The target is a PilT domain-containing protein from Glycocaulis alkaliphilus, or possibly one domain of it: MLDASVAIAWVLPSQSTPATQKLLAQSDEYELAAPYIFGWEVGNQFVRFSRRGLIYQDALDGLDALGIRYFAPASIDDTLASGQGALAANLSLFDFAYLSLAVTLDAPLASRDAGLLAACEALGAPFIDLR

The starting design is an 86-residue minibinder: GVRRVKVPAEDDDGRPRLVAVEVDEDISEDDLNRFFAAAAVEYQRRRLERLEAELAADPGDEELARRVRKTAFILRRARQFQEQLA

The two are predicted to dock like this:
């Protein structure tokens, strides 16, 4: 299960670290998944970086090459109802979308976000720390 | 003394695996990252050559074409990372 921060590190050379490159080199050994909110988060960063010289279509082509499977919420009502779970986990609704999908898929959450990683650790959910 | 580190390689069946190699136990983290980057570039370069040859033999295979594009992307990023460490 893929957090936006990891995808950004893979697509934008300026965001590369040894940890993100090691995981990218092995990406054929696992399937990549993300919730639909990922698109808004990553797209927003691609727009911001495109104002500073990134070619937006090149970023999209890189993301597409990764073969990420996206999971939509069933409805806006299901999205809003999930807020009770976010409160219980002491997470933002955006972060809870990642955590809840990772649990549903029985997959580890790969992230560079300290808050999300701390929530995974506190709940005993498997994670891959790419900071 | 020696230290064992894992780098990407292909097994006997041509599938990606992490292979242990021995390096000086006192290797710096920077030199270790450069070593991994070089190994990753070489692995992805050979993998891309093989996949391109397979695609040339079956150019209508959409899944193979996708694997070629993914491997090319990973190789390009691995080379850029190697340059950043130089």
């Amino acid at each position: 299960m893929l957090d936006a921060s990891v995808a950004i590190a893979w697509v934008l050379p300026s965001q590369s670290t040894p940890a993100t490159q090691k995981l990218l080199a092995q990406s054929d050994e696992y399937e990549l998944a993300a919730p639909y909110i990922f698109g808004w988060e990553v797209g927003n960063q691609f727009v911001r970086f495109s104002r500073r010289g990134l070619i937006y279509q090149d970023a999209l082509d890189g993301l597409d090459a990764l073969g990420i499977r996206y999971f939509a919420p069933a409805s806006i009502d299901d999205t809003l109802a999930s807020g009770q779970g976010a409160l219980a986990a002491n997470l933002s609704l955006f972060d809870f979308a990642y955590l809840s999908l990772a649990v549903t898929l029985d997959a580890p959450l790969a992230s560079r976000d300290a808050g999300l990683l701390a929530a995974c650790e506190a709940l005993g959910a498997p994670f891959i720390d790419l900071r | 003394g020696v230290r064992r580190v894992k780098v990407p390689a292909e097994d006997d069946d041509g599938r990606p695996r992490l292979v242990a190699v021995e390096v000086d136990e006192d290797i710096s983290e920077d030199d270790l990252n450069r070593f991994f980057a070089a190994a990753a570039v070489e692995y992805q370069r050979r993998r891309l050559e093989r996949l391109e040859a397979e695609l040339a033999a079956d150019p209508g295979d959409e899944e193979l074409a996708r694997r070629v594009r993914k491997t090319a992307f990973i190789l390009r990023r691995a080379r850029q990372f190697q340059e950043q460490l130089a």

The site is mostly helical. On the target it takes in W10, V11 and P13, the loop residues S16 and T17, a stretch from P18 to the acidic pair D28 and E29, and a patch formed by G62, A65 and L66. The binder faces it with two helices and its second strand.

All structures and outcomes here are computed, and none has been checked by experiment. Each variant is built on the best design so far, called the parent, and compared with it.

## Variant 1: F36L

F36, in the binder's first helix, rests against the target's K22. With F36L, the design ranks about the same, and the parent stays.

The leucine has no lasting contact with the target. Elsewhere, the binder's K70 gains a hydrogen bond to S27 and its Q80 leaves P13. The ring's contact with K22 seems to be worth little here.

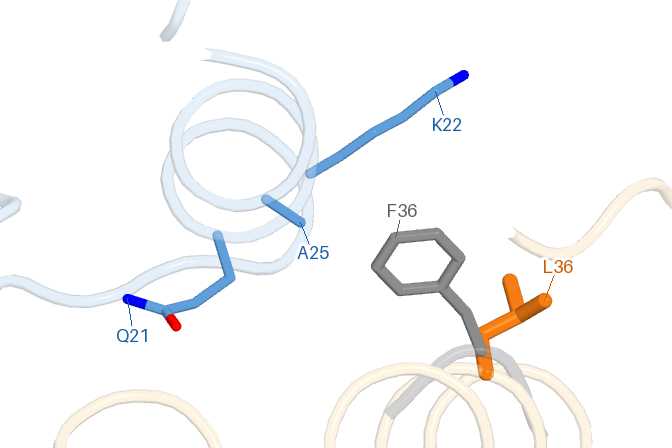
F36L beside the target's Q21, K22 and A25, with the old side chain in gray, the new one in orange and target residues in blue. Here and below, any dashes link polar atoms that lie close in one sampled model; a bond that most other predictions lack is treated as absent in the text.

## Variant 2: K6L

K6 lies in the binder's first strand and makes no steady contact with the target. Swapping it for leucine leaves predicted affinity essentially unchanged, so the swap is not kept.

L6 stays off the interface too, which probably explains why losing the charge matters so little. The binder's F36 picks up A25, while its P16 loses E29.

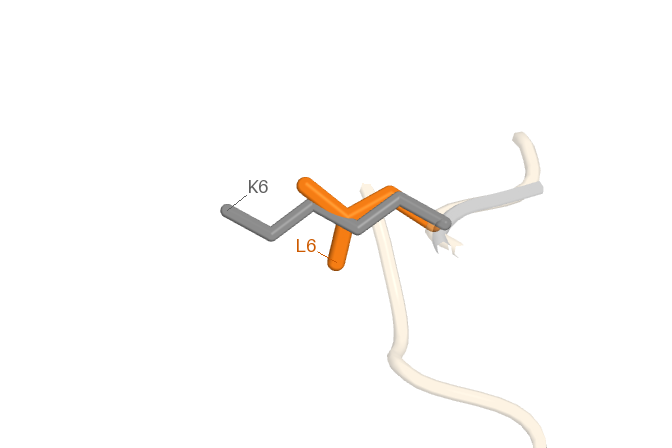
K6L, with no target residue near enough to be drawn.

## Variant 3: P16H+N33W+I74Y+F81L

These swaps span the binder's interface. P16 in the second strand touches the target's E29, and N33 in the first helix touches P18. In the second helix, I74 meets L24, while F81 covers S16, T17, P18 and Q21.

The variant ranks far lower and is dropped. The calculation cannot place the binder reliably, so there are no new contacts to read. Larger rings at 33 and 74 might crowd the interface, and leucine might cover less than F81 does, but no single swap can be blamed.

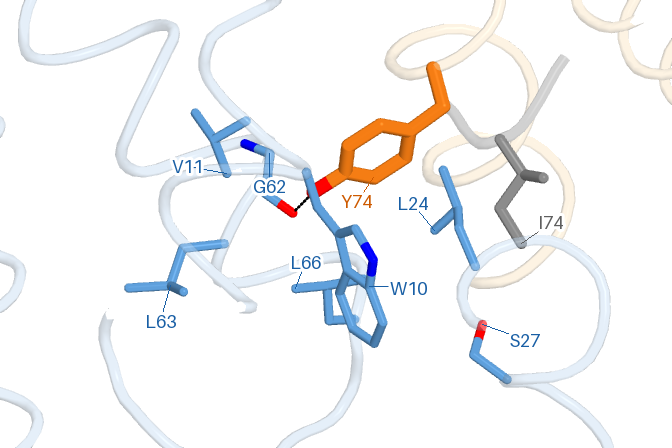
I74Y with the target's W10, V11, L24, S27, G62, L63 and L66.

## Variant 4: K6L+A40S+Q44H+I74V

Neither K6 nor the first helix's A40 has a steady partner on the target. Q44, a turn beyond A40, hydrogen-bonds to the backbone of the target's A25, and I74 sits against L24.

The modelled interface improves, and all four swaps enter the new parent. H44 keeps the backbone bond and also lies against A25, which S40 just grazes. The smaller V74 still reaches L24, and L6 remains out of contact. The binder's Y43 gains a hydrogen bond to D28, P16 shifts from E29 to D28, and F36 reaches A25. Meanwhile, K70 loses its salt bridge to D28 and F81 loses S16.

A closer fit around A25 is a plausible reason. K6L made no difference alone, but the contributions of the others cannot be separated.

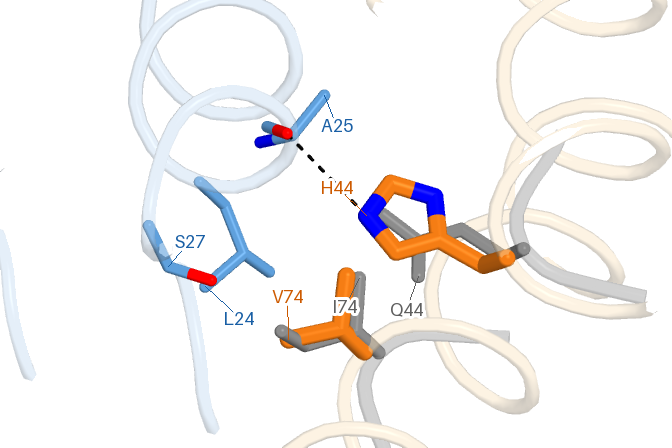
I74V and Q44H near the target's L24, A25 and S27.

## Variant 5: K70E

K70, in the binder's second helix, hydrogen-bonds to the backbone of the target's S27. Replace it with glutamate and predicted affinity falls sharply, leaving the parent in place.

No dependable bound arrangement emerges. Lysine can donate a hydrogen bond to a backbone carbonyl, whereas a charged glutamate cannot. The swap also brings negative charge near the target's D28, so repulsion probably adds to the loss.

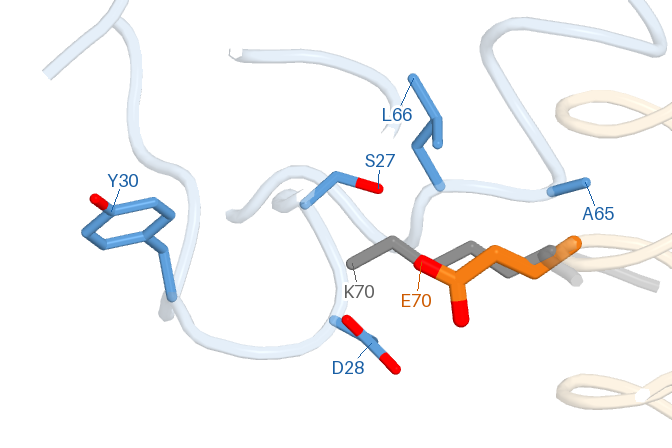
K70E with the target's S27, D28, Y30, A65 and L66.

## Variant 6: P16R+A78G

The binder's P16 now leans on D28, and A78 in its second helix only brushes Q21. This pair of swaps is disfavored by the calculation and is set aside.

R16 forms a salt bridge with E29, touches D28 and hydrogen-bonds to the backbone of A25, while G78 still skims Q21. However, the binder's L18 loses Q26, Y43 loses its bond to D28, and R47 no longer nestles against that aspartate. The arginine may gain its contacts at its neighbors' expense, or glycine may loosen the helix.

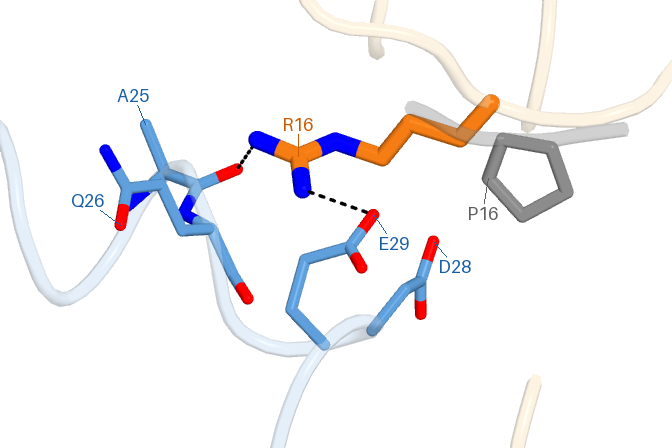
P16R beside the target's A25, Q26, D28 and E29.

## Variant 7: V2P+F36Y

V2 is in a loop at the binder's N-terminus, without steady target contact, and F36 lies against K22 and A25. The variant ranks higher and becomes the parent.

Y36 touches K22 and hydrogen-bonds to it, while P2 stays off the target. The binder's strand also engages E29, through a backbone hydrogen bond from R17 and contact with L18. F81 recovers S16, though H44 loses its bond to A25. The new hydroxyl or the better-seated strand could be helping, and neither swap can claim the gain alone.

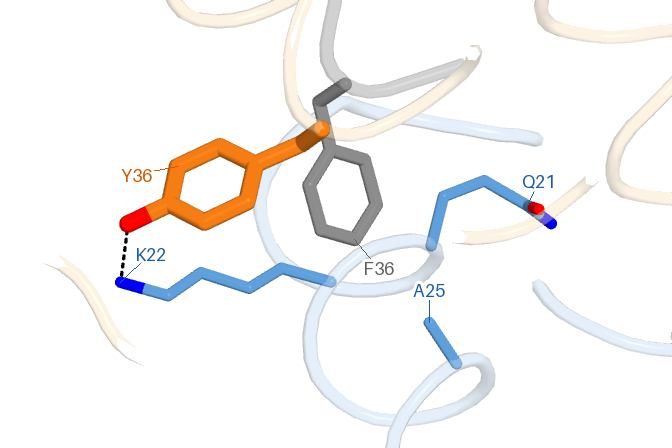
F36Y with the target's Q21, K22 and A25.

## Variant 8: A20E

A20 belongs to the binder's second strand and has no regular partner on the target. With glutamate there, predicted affinity rises, and A20E is carried forward.

E20 makes no steady target contact either. The visible difference is that the binder's K70 regains its salt bridge to D28. Any effect is presumably indirect, since the contacts do not show how the swap produces it.

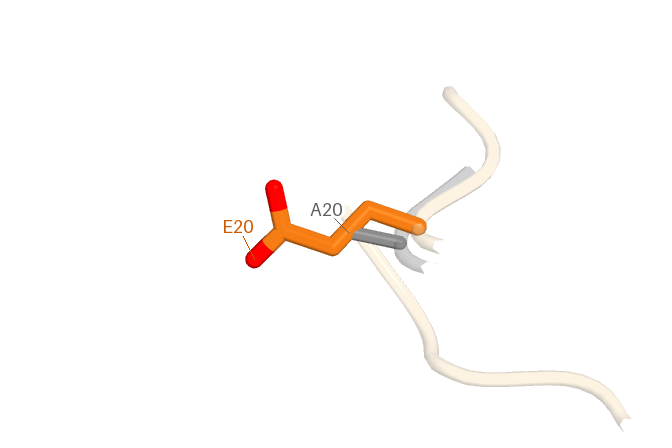
A20E, with no target residue within drawing range.

## Variant 9: R47K+F81I

R47, in the binder's first helix, forms a salt bridge with D28. F81 spreads across the target's S16, T17, P18 and Q21. With both swapped, the modelled interface deteriorates badly, and the parent is retained.

K47 preserves the salt bridge, but I81 reaches only Q21. The R17 bond to E29 and K70's hold on S27 also disappear. A branched aliphatic side chain seems a poor substitute for the broad ring at 81, although R47K may share responsibility.

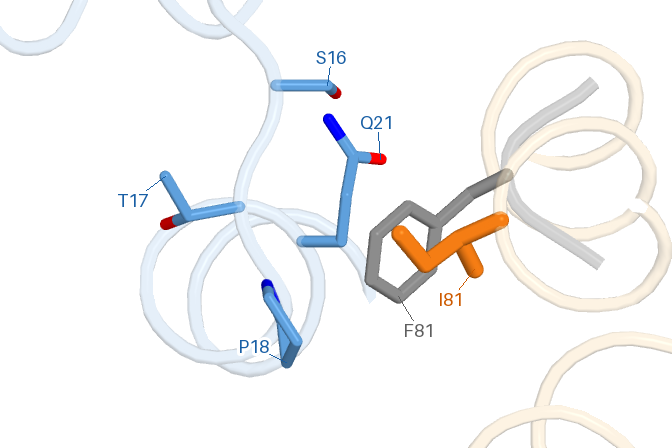
F81I next to the target's S16, T17, P18 and Q21.

## Variant 10: P16V+L18V

On the binder's strand, P16 touches D28, and L18 touches Q26 and E29. Putting valine at both positions ranks much lower, and neither swap is kept.

The valines meet the same target residues, and H44 recovers its bond to A25. Yet R17, between them, loses its backbone bond to E29, and K70 loses its salt bridge. Proline's rigidity and leucine's reach may position this segment in a way that valines cannot.

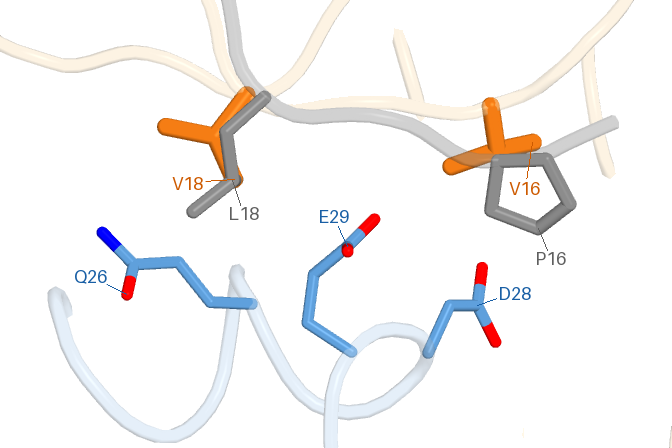
L18V and P16V with the target's Q26, D28 and E29.

## Variant 11: P8W+F73Y

P8, in the binder's first strand, makes glancing contact with A25. F73, in the second helix, fits against the target's V11, G62, A65 and L66. The calculation strongly disfavors the combination, so it is discarded.

Y73 loses V11, and W8 merely brushes E29. The second strand's contacts with D28 and E29 fall away as well. A hydroxyl may be unwelcome in the nonpolar patch, or the bulky tryptophan may displace the strand.

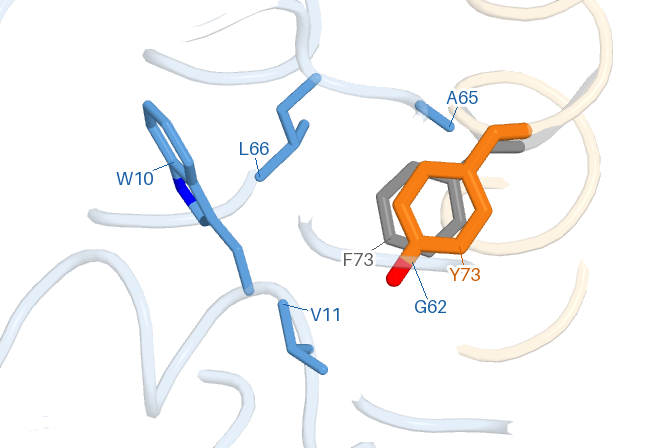
F73Y among the target's W10, V11, G62, A65 and L66.

## Variant 12: L18T

This swap changes only the binder's L18, which lies against Q26 and E29. Predicted affinity falls, and leucine stays.

T18 hydrogen-bonds to E29 through both backbone and side chain, but gives up Q26. The R17 bond to E29 and the K70 salt bridge are lost, and Y36 shifts its bond to the backbone of K22. As with valine, a short, branched residue here accompanies the loss of the R17 bond, suggesting that leucine's shape is worth more than added polar contacts.

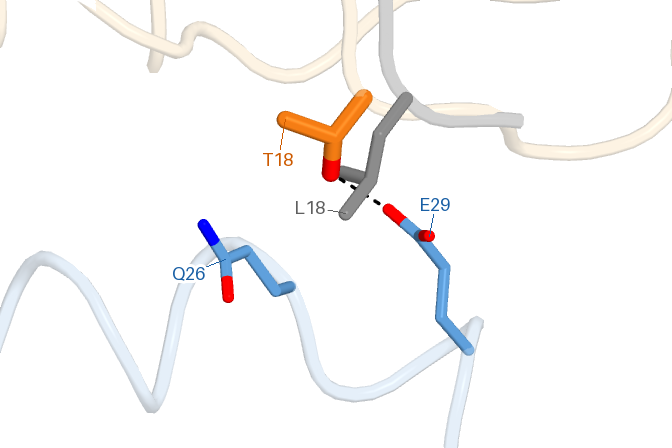
L18T beside the target's Q26 and E29.

## Variant 13: L64I

The binder's L64 sits in the second helix, with no steady target contact. The isoleucine variant ranks level with the parent and is not adopted.

I64 is also clear of the target, and the other contacts hold, as one might expect from a conservative swap outside the interface.

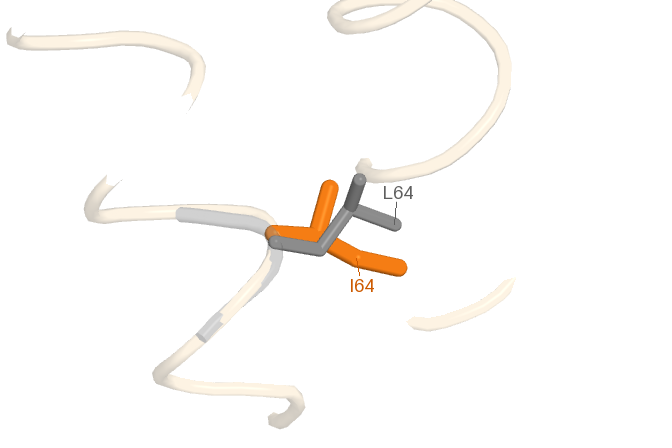
L64I, with no target residue close enough to show.

## Variant 14: P16R+Y36Q

The binder's P16 rests on D28, while Y36 touches and hydrogen-bonds to K22. After both swaps, the modelled interface is about as good as before, and the parent stands.

This time R16 forms its salt bridge with D28, and Q36 only skims K22. The R17 bond to E29 and K70's salt bridge to D28 are lost. Arginine again appears to trade contacts with other binder residues, though opposing effects of the two swaps could be cancelling.

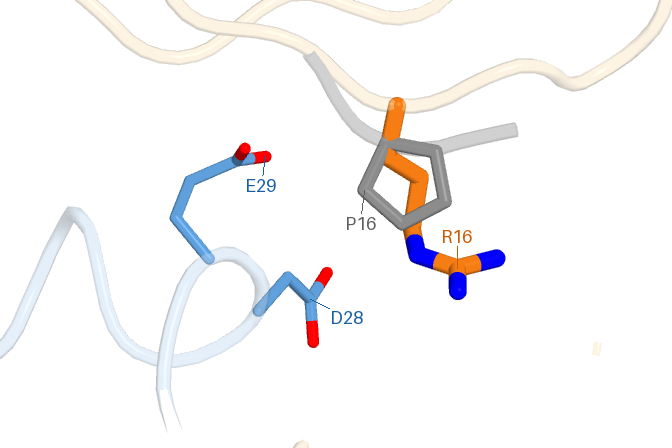
P16R with the target's D28 and E29.

## Variant 15: Y36L

The binder's Y36, with its ring against K22 and a hydrogen bond to it, is now swapped alone. Leucine is favored by the calculation, giving a new parent.

L36 makes only slight contact with K22, and nothing is gained elsewhere, so the contacts do not explain the improvement. The tyrosine's hydrogen bond is evidently dispensable. Leucine made no difference against phenylalanine in the starting design, so its value may depend on what it replaces and on the surrounding swaps.

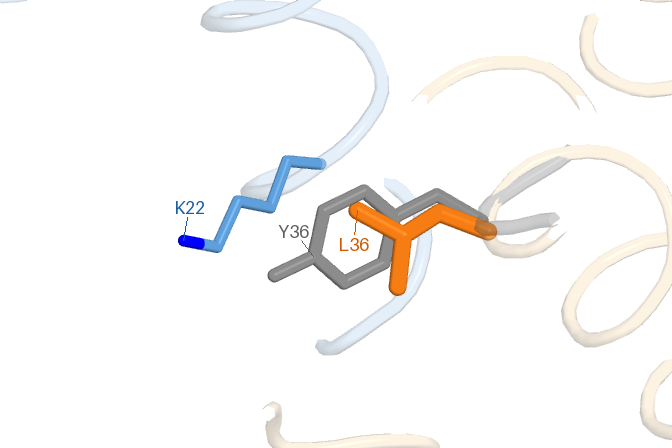
Y36L next to the target's K22.

## Variant 16: A78L

The binder's A78 is at the edge of contact with Q21. With leucine in its place, the design ranks lower, and alanine is retained.

L78 reaches both Q21 and A25, and the binder's R77 gains a backbone hydrogen bond to Q21. H44 bonds to the backbone of A25 but no longer lies snugly against it, and K70 loses close packing with S27. The extra bulk may nudge the helices out of their preferred fit.

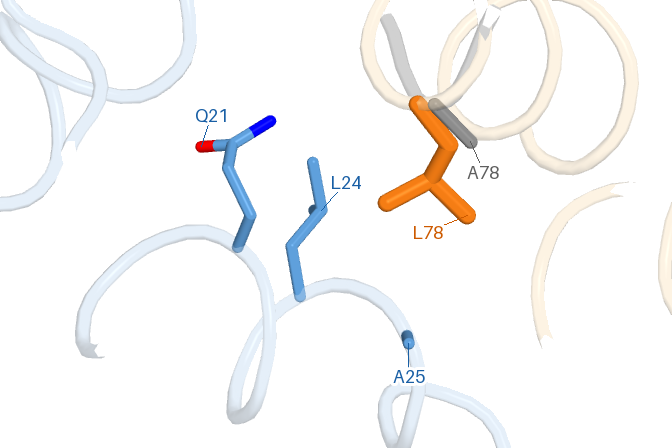
A78L with the target's Q21, L24 and A25.

## What this target wants

The best design is variant 15, which carries V2P+K6L+A20E+F36L+A40S+Q44H+I74V. It ranks far higher than the start, and its interface is predicted with confidence.

Its sequence is: GPRRVLVPAEDDDGRPRLVEVEVDEDISEDDLNRFLAAASVEYHRRRLERLEAELAADPGDEELARRVRKTAFVLRRARQFQEQLA

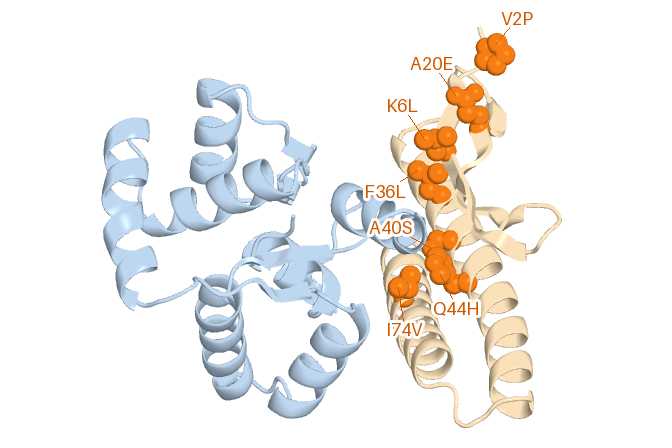
The final complex, with the target in pale blue, the binder in pale orange and side chains that differ from the start as orange spheres.

The predictions favor keeping the binder's second helix as the main contact surface. F73 covers the target's V11, G62, A65 and L66, V74 meets L24, and F81 spans S16, T17, P18 and Q21. Phenylalanine is the best-supported choice at 73 and 81, although replacements came only alongside other swaps. R77, Q80 and Q84 engage the W10 and P13 region and were never varied.

Around the target's S27, D28 and E29, the predictions favor positive charges and hydrogen-bond donors: K70 for the backbone of S27, with R47 and Y43 for D28. P16 and L18 seem to hold the binder's strand so that the backbone of R17 can bond to E29. In the first helix, H44 sits against A25 and N33 against P18, while leucine serves at 36 with little target contact.

The clearest things to avoid are an acid at binder position 70, a short polar residue at 18 and added bulk at 78. Across these models, a new contact is a poor bargain when it unsettles those already in place.